# A nanobody against ThiS, side chain by side chain

The surface this nanobody covered on ThiS, a bacterial sulfur carrier protein, was a patch of strands and loops rich in alanine, valine and glycine, with arginines in and around a short helix. All structures here were predicted, and every verdict on binding came from computation on those structures, with nothing measured.

Target sequence: MMTANNGETTGHYPTTTVNGEPYDPSGNETILDLVSARIGKTLRADGRTVDGSPLGIAVAINGAVIRRAQWAATPVRGVIDVVTAVQGG

Starting nanobody: QLQLVESGGGLVQAGGSLRLSCTASGSVDDMGWFRQGPGKEREFVAWIFTDDGLLYYVDSVKGRFTISRDNAKNTLYLQMNSLKSEDTAVYYCAAKSPSSEHPQYWGKGTRVTVSS

The predicted pose of the binder on its target:
């Protein structure tokens, strides 16, 4: 039974979390945007730094790792883990 | 049909060590480990991207666990040192195939129990 287009509120969407904390994404926010904002750096569409080096960040959503090349096309939704490399390279 | 087969789990005293192995039956790309403790959700443990050269660990295992990979044997390892009771879990090998069209694949898991 679908009544969403009859003025129903959307406040009952599942809660998105990042590293266990509730997160309220913008309507168009992608994983690329989330990571960029979190580290304060502009990223290339393939998830690398401007100079092409590895970022040292991995993202998993609902227990599945999201490849960096897919960050720009992946919406911020679900149980999201953002982890860093142990060493810079 | 890609299969991931884990081994090396068991009962160990706190402070001890275990080495987990995961052998893939076919071509794999990125690989790593997840775990599920009693009454908990499955959580990320460690990961290797094929193109990266970097190693990723959840903070709770950094400095104690080492992920590594032997491409000739198509086998992934997790060396777990200085084990704590909190590390008690079923450990799952996970992999992505080279094709982006397939979901992440999972092994059946190997149980690690750390007694105090």
């Amino acid at each position: 039974m679908m009544t969403a287009n009859n003025g129903e509120t959307t406040g009952h969407y599942p809660t998105t979390t990042v590293n266990g904390e509730p997160y309220d994404p913008s309507g168009n926010e992608t994983i690329l945007d989330l990571v960029s904002a979190r580290i304060g750096k502009t990223l290339r569409a393939d998830g690398r730094t401007v100079d092409g080096s590895p970022l040292g960040i991995a993202v998993a959503i609902n227990g599945a790792v999201i490849r960096r090349a897919q960050w720009a096309a992946t919406p911020v939704r679900g149980v999201i883990d953002v982890v860093t490399a142990v060493q810079g390279g | 049909q890609l299969q991931l087969v884990e081994s090396g789990g068991g009962l160990v005293q706190a402070g001890g060590s275990l080495r987990l192995s995961c052998t893939a039956s076919g071509s794999v790309d990125d690989m790593g480990w997840f775990r599920q403790g009693p009454g908990k959700e499955r959580e990320f443990v460690a990961w290797i991207f094929t193109d990266d050269g970097l190693l990723y660990y959840v903070d709770s295992v950094k400095g104690r666990f080492t992920i590594s990979r032997d491409n000739a044997k198509n086998t992934l390892y997790l060396q777990m040192n200085s084990l704590k009771s909190e590390d008690t879990a079923v450990y799952y090998c996970a992999a992505k195939s080279p094709s982006s069209e397939h979901p992440q694949y999972w092994g059946k898991g190997t149980r690690v129990t750390v007694s105090s």

We will follow a ranked series of designs, each made from and compared with the best so far, called the reference. Mutations always belong to the binder, and numbering is sequential along each chain, with no antibody scheme.

## The arginines and the strand face

We begin with D29W. The binder's Asp29 formed a salt bridge with target Arg67. The mutation was expected to reduce affinity sharply. No reliable binding pose emerged, so we cannot tell whether the lost charge or the added bulk mattered.

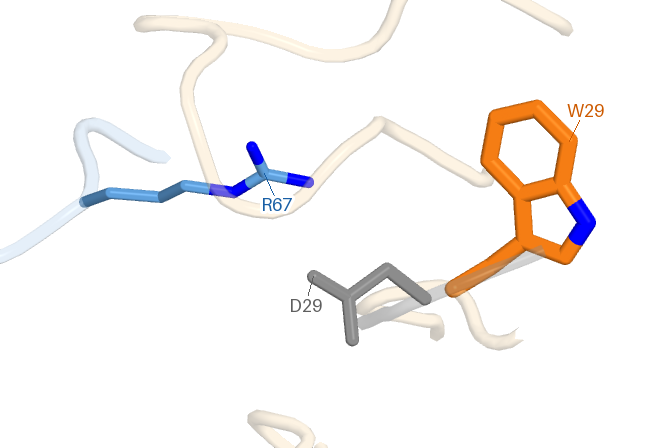
D29W laid onto the earlier pose near target Arg67, with the old side chain gray, the new one orange and target residues blue. Here and below, any dashes link polar atoms that lie close in one sampled model; the text follows the consensus of the predictions, so the two can differ.

D51E lengthened the binder's Asp51, which paired with target Arg48 and Arg68. Predicted affinity hardly moved, and the reference stayed. Glutamate kept only the bridge to Arg48, suggesting that this position did not need both partners.

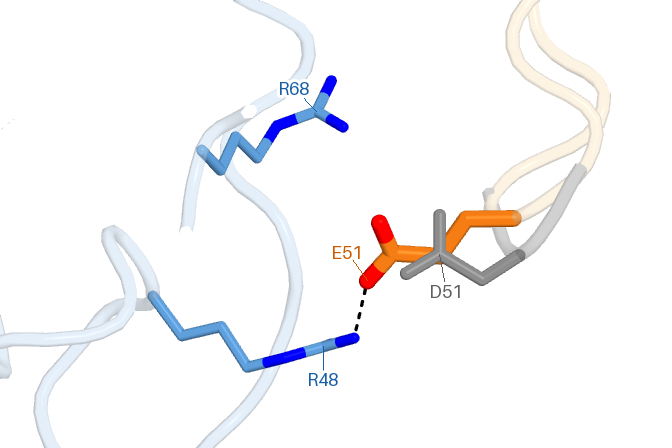
D51E with target Arg48 and Arg68.

Y56G removed the ring of binder Tyr56, which lay across target Gly56, Ile57, Ala58, Val83, Thr84 and Ala85. A large reduction in affinity was expected. The nanobody could no longer be placed with confidence, plausibly because these mostly small residues need a broad side chain to cover them.

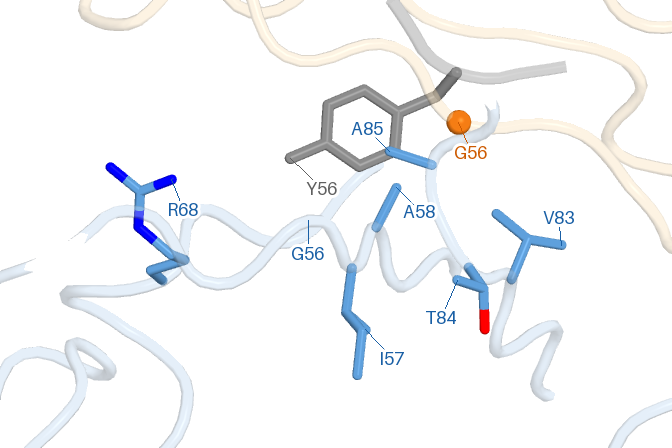
Y56G with target Gly56 to Ala58, Arg68 and Val83 to Ala85.

S97Q changed binder Ser97, whose backbone hydrogen-bonded to target Arg67. This was expected to enhance affinity, and the design became the reference. Gln97 made the same bond, while binder Asp51 lost its bridge to target Arg48, so the contacts did not explain the gain.

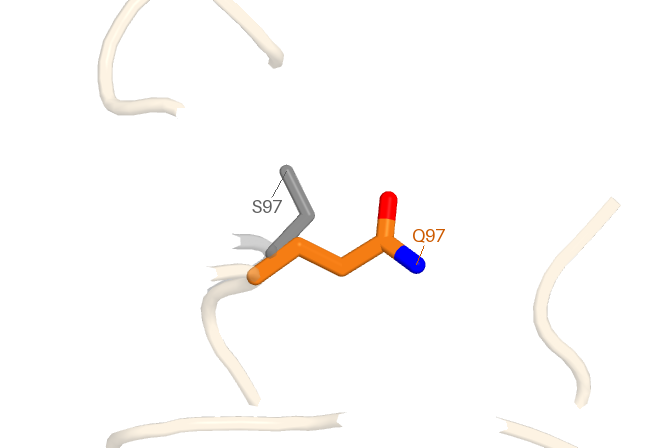
S97Q, with no target residue close enough to be drawn.

With Gln97 carried forward, Y56D replaced the binder tyrosine spread over the target's strands. Expected affinity fell steeply. Again there was no dependable pose; aspartate, like glycine, probably could not supply the ring's broad packing.

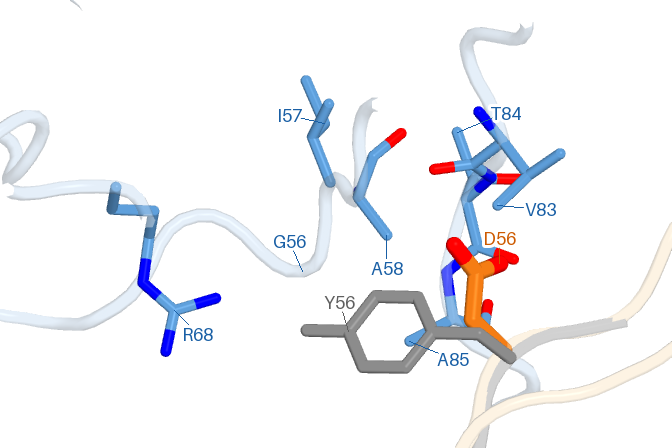
Y56D laid onto the earlier pose, with target Gly56 to Ala58, Arg68 and Val83 to Ala85.

## Around target Val65 and Val86

W47V shrank binder Trp47, which rested against target Val65. This design was expected to bind far more weakly. Its placement was uncertain, and a short, branched side chain may have left a gap where the ring had been.

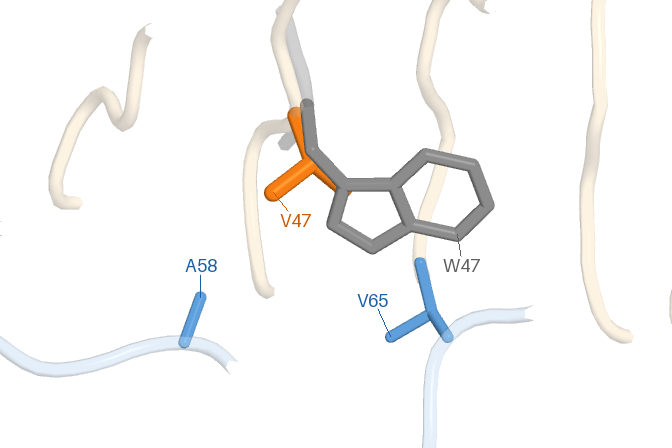
W47V with target Ala58 and Val65.

Next came L55N, at a binder leucine joined to target Val86 by a hydrogen bond between backbones. Affinity was expected to stay about level, leaving the reference in place. Asparagine preserved the bond, which suggested that a hydrophobic side chain was optional here.

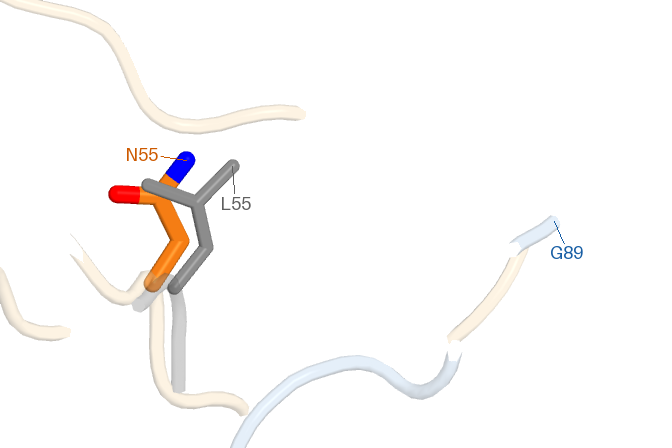
L55N with target Gly89.

F49L altered binder Phe49, then in contact with target Ala58 and Val65. The prediction was a marked reduction in affinity. Leucine merely grazed target Arg68, apparently giving up the ring's packing with nothing in return.

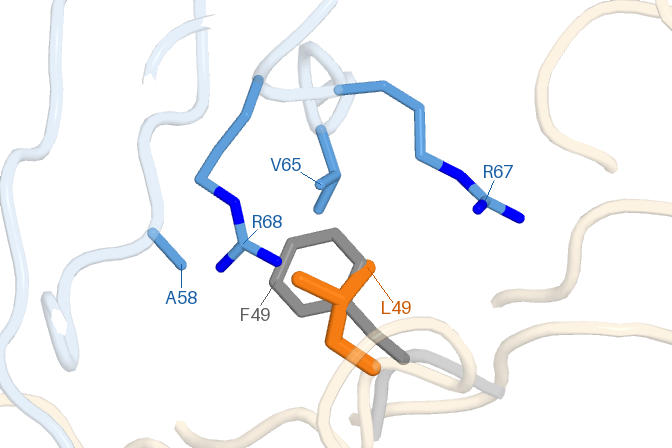
F49L with target Ala58, Val65, Arg67 and Arg68.

Now consider K96F. Binder Lys96 lay against target Val65 and Arg67 and hydrogen-bonded to the Val65 backbone. The mutation was expected to enhance affinity, and it joined S97Q in the reference. Phe96 kept both packing partners without the hydrogen bond. Binder Phe34 gained contact with target Ala64, and binder Phe44 traded target Asp81 for Val65, although hydrogen bonds from binder Lys62 to target Thr84 and binder Gln97 to target Arg67 disappeared. A neutral ring may have suited a valine and an arginine better than another positive charge did.

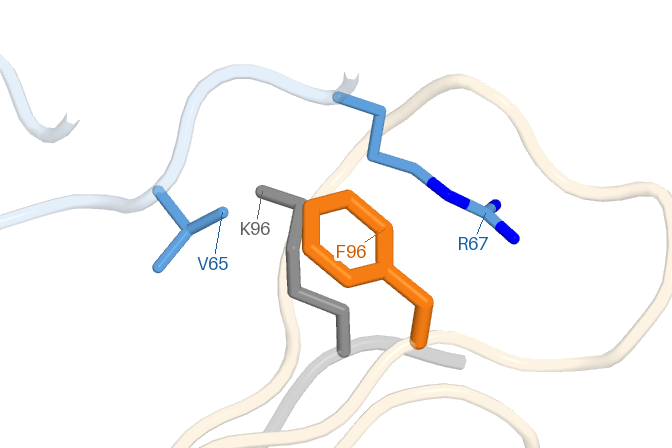
K96F with target Val65 and Arg67.

L55I returned to binder Leu55 and its backbone bond with target Val86. It was expected to reduce affinity. Isoleucine lost the bond and only brushed target Ala85 and Val86. Unlike leucine and asparagine, it branches right beside the backbone, which may have disturbed the pairing.

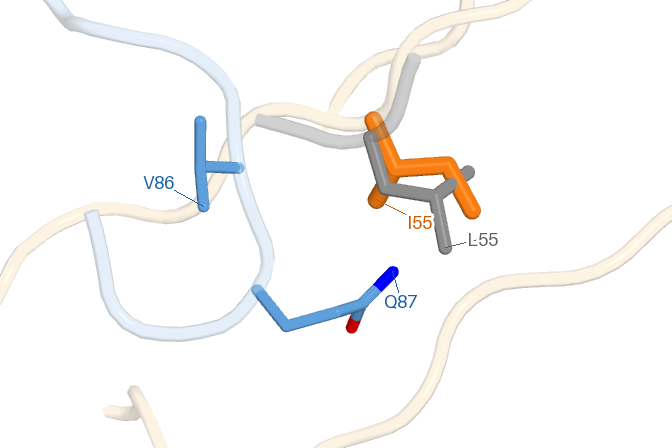
L55I with target Val86 and Gln87.

F49E put an acid in place of binder Phe49, which in this reference touched target Ala58, Val65 and Arg68. Computed affinity was essentially unchanged, and the mutation was not kept. Glu49 formed a salt bridge with Arg68, while binder Asp51 lost its own. The new pairing perhaps offset the missing ring, as leucine could not.

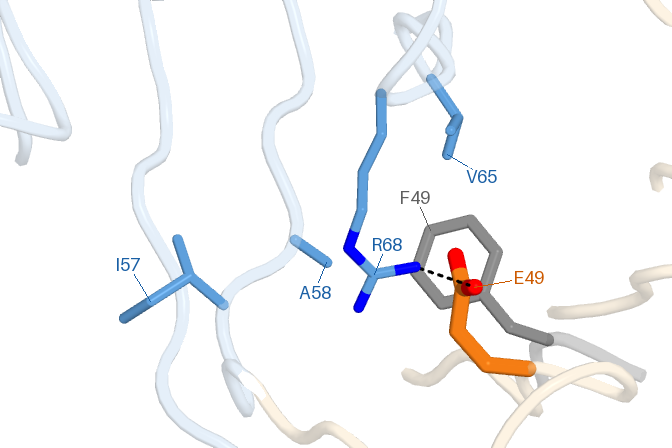
F49E with target Ile57, Ala58, Val65 and Arg68.

W47F placed a smaller ring where binder Trp47 met target Val65. No real change in affinity was expected, so tryptophan stayed. Phe47 still reached Val65, though contacts of binder Phe49 with target Arg68 and binder Trp106 with target Gly63 lapsed. A single aromatic ring seemed sufficient.

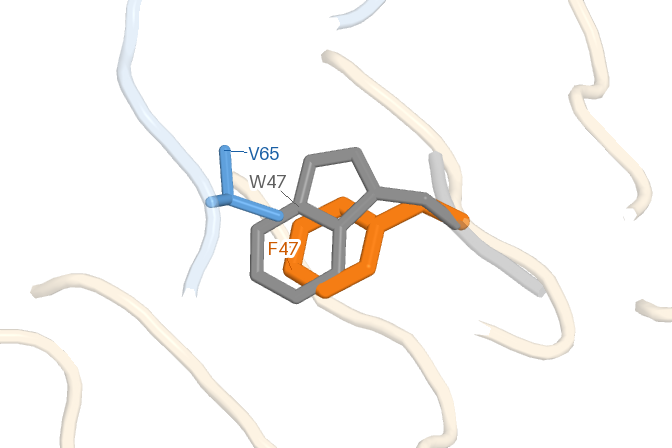
W47F with target Val65.

## Across the hydrophobic patch and its rim

D30N and Y56R came together. Binder Asp30 bridged to target Arg67, while binder Tyr56 covered the strand face and now hydrogen-bonded to target Arg68. The pair was expected to reduce affinity greatly. No convincing pose remained. Losing the tyrosine would fit the earlier results, and a positive charge near Arg68 could be repelled, but the two mutations' effects could not be separated.

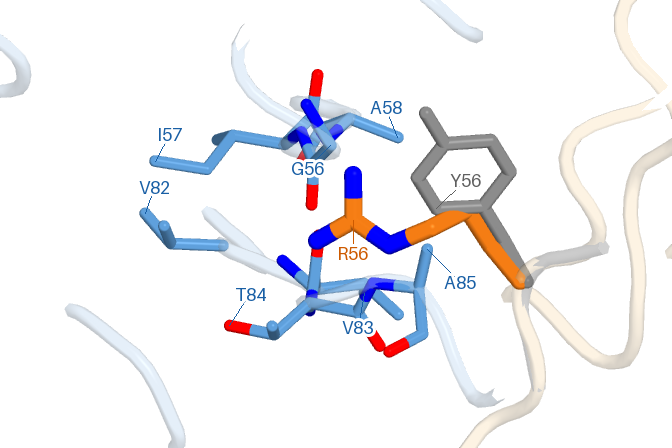
Y56R laid onto the earlier pose, with target Gly56 to Ala58 and Val82 to Ala85.

W47M swapped the binder tryptophan beside target Val65 for a flexible chain. Predicted affinity dropped substantially. Methionine still touched Val65, but binder Phe34 lost target Ala60 and binder Trp106 lost target Gly63. Taken with valine and phenylalanine, this suggested that a rigid, flat ring supported the surrounding packing.

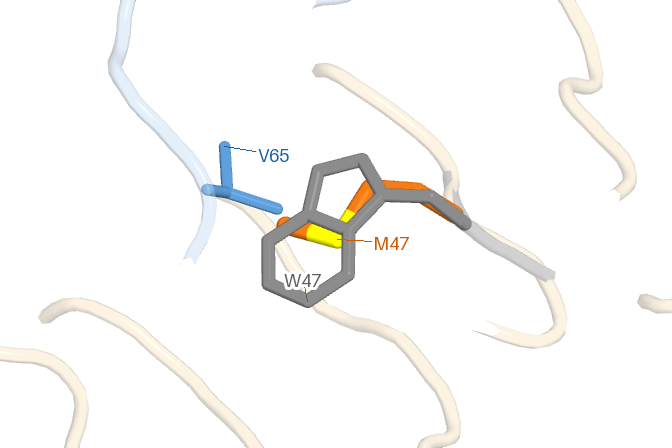
W47M with target Val65.

Another design combined D30I and L55I, changing the binder aspartate paired with target Arg67 and the leucine bonded to target Val86. Much weaker binding was expected. The complex had no trustworthy arrangement. L55I had been unfavorable alone, and replacing the acid may have added to the cost.

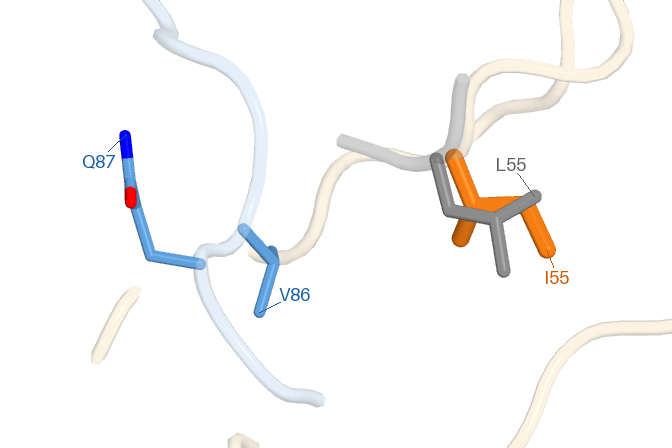
L55I from the double mutant, with target Val86 and Gln87.

## The binder's loops

L54V was paired with E101R. Binder Leu54 leaned on target Ala85, whereas binder Glu101 had no consistent partner on the target. Together they were expected to reduce affinity severely. Val54 still met Ala85 and Arg101 found no lasting contact, leaving the loss unexplained and attributable to neither mutation alone.

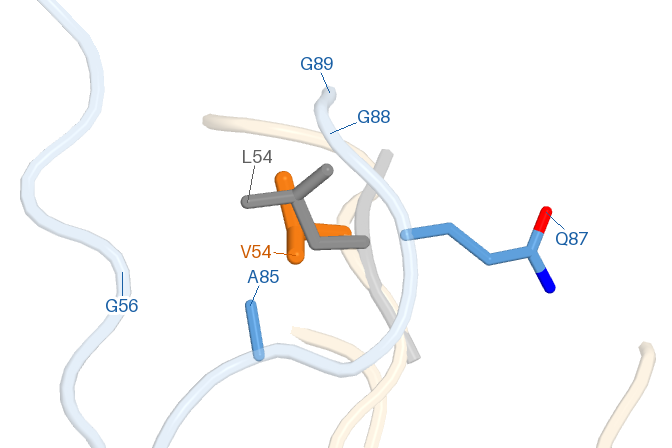
L54V with target Gly56, Ala85 and Gln87 to Gly89.

V28T and H102G changed binder Val28 and His102, neither of which regularly touched the target. The combination was expected to enhance affinity and became the reference. Thr28 still had no steady partner, but the backbones of binder Ser99, Glu101 and Gly102 now hydrogen-bonded to target Arg67, and that of binder Ser100 to target Gln70. Meanwhile, binder Asp29 and Asp30 gave up their bridges to Arg67, and binder Phe49 left target Val65. Glycine's flexibility may have let the loop wrap around the arginine, although neither mutation was tried alone.

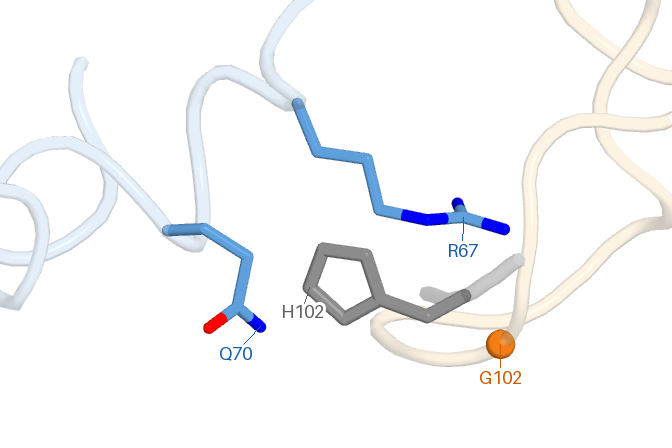
H102G with target Arg67 and Gln70.

## The whole interface

The best design overall carried V28T, K96F, S97Q and H102G, which together were expected to enhance affinity greatly over the start.

Final nanobody: QLQLVESGGGLVQAGGSLRLSCTASGSTDDMGWFRQGPGKEREFVAWIFTDDGLLYYVDSVKGRFTISRDNAKNTLYLQMNSLKSEDTAVYYCAAFQPSSEGPQYWGKGTRVTVSS

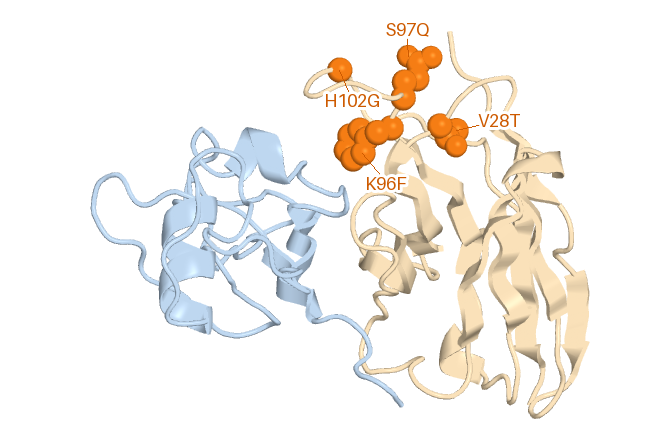
The final complex, with the target pale blue, the binder pale orange and side chains that differ from the start as orange spheres.

So what did ThiS want from a binder? The predictions favored aromatic cover for its small hydrophobic residues: tyrosine at binder position 56 over the strands, tryptophan or phenylalanine at 47 against target Val65, and phenylalanine at 96 against target Val65 and Arg67. Binder position 49 accepted either a phenylalanine ring or a glutamate paired with target Arg68, and position 51 took either acid.

They also favored backbone hydrogen bonds: leucine or asparagine at binder position 55 pairing with target Val86, and binder residues 99 to 102 engaging target Arg67 and Gln70, as seen with Thr28 and Gly102 together. They argued against nonaromatic replacements at binder positions 47 and 56, leucine at 49, isoleucine at 55, tryptophan at 29, and Val54 combined with Arg101.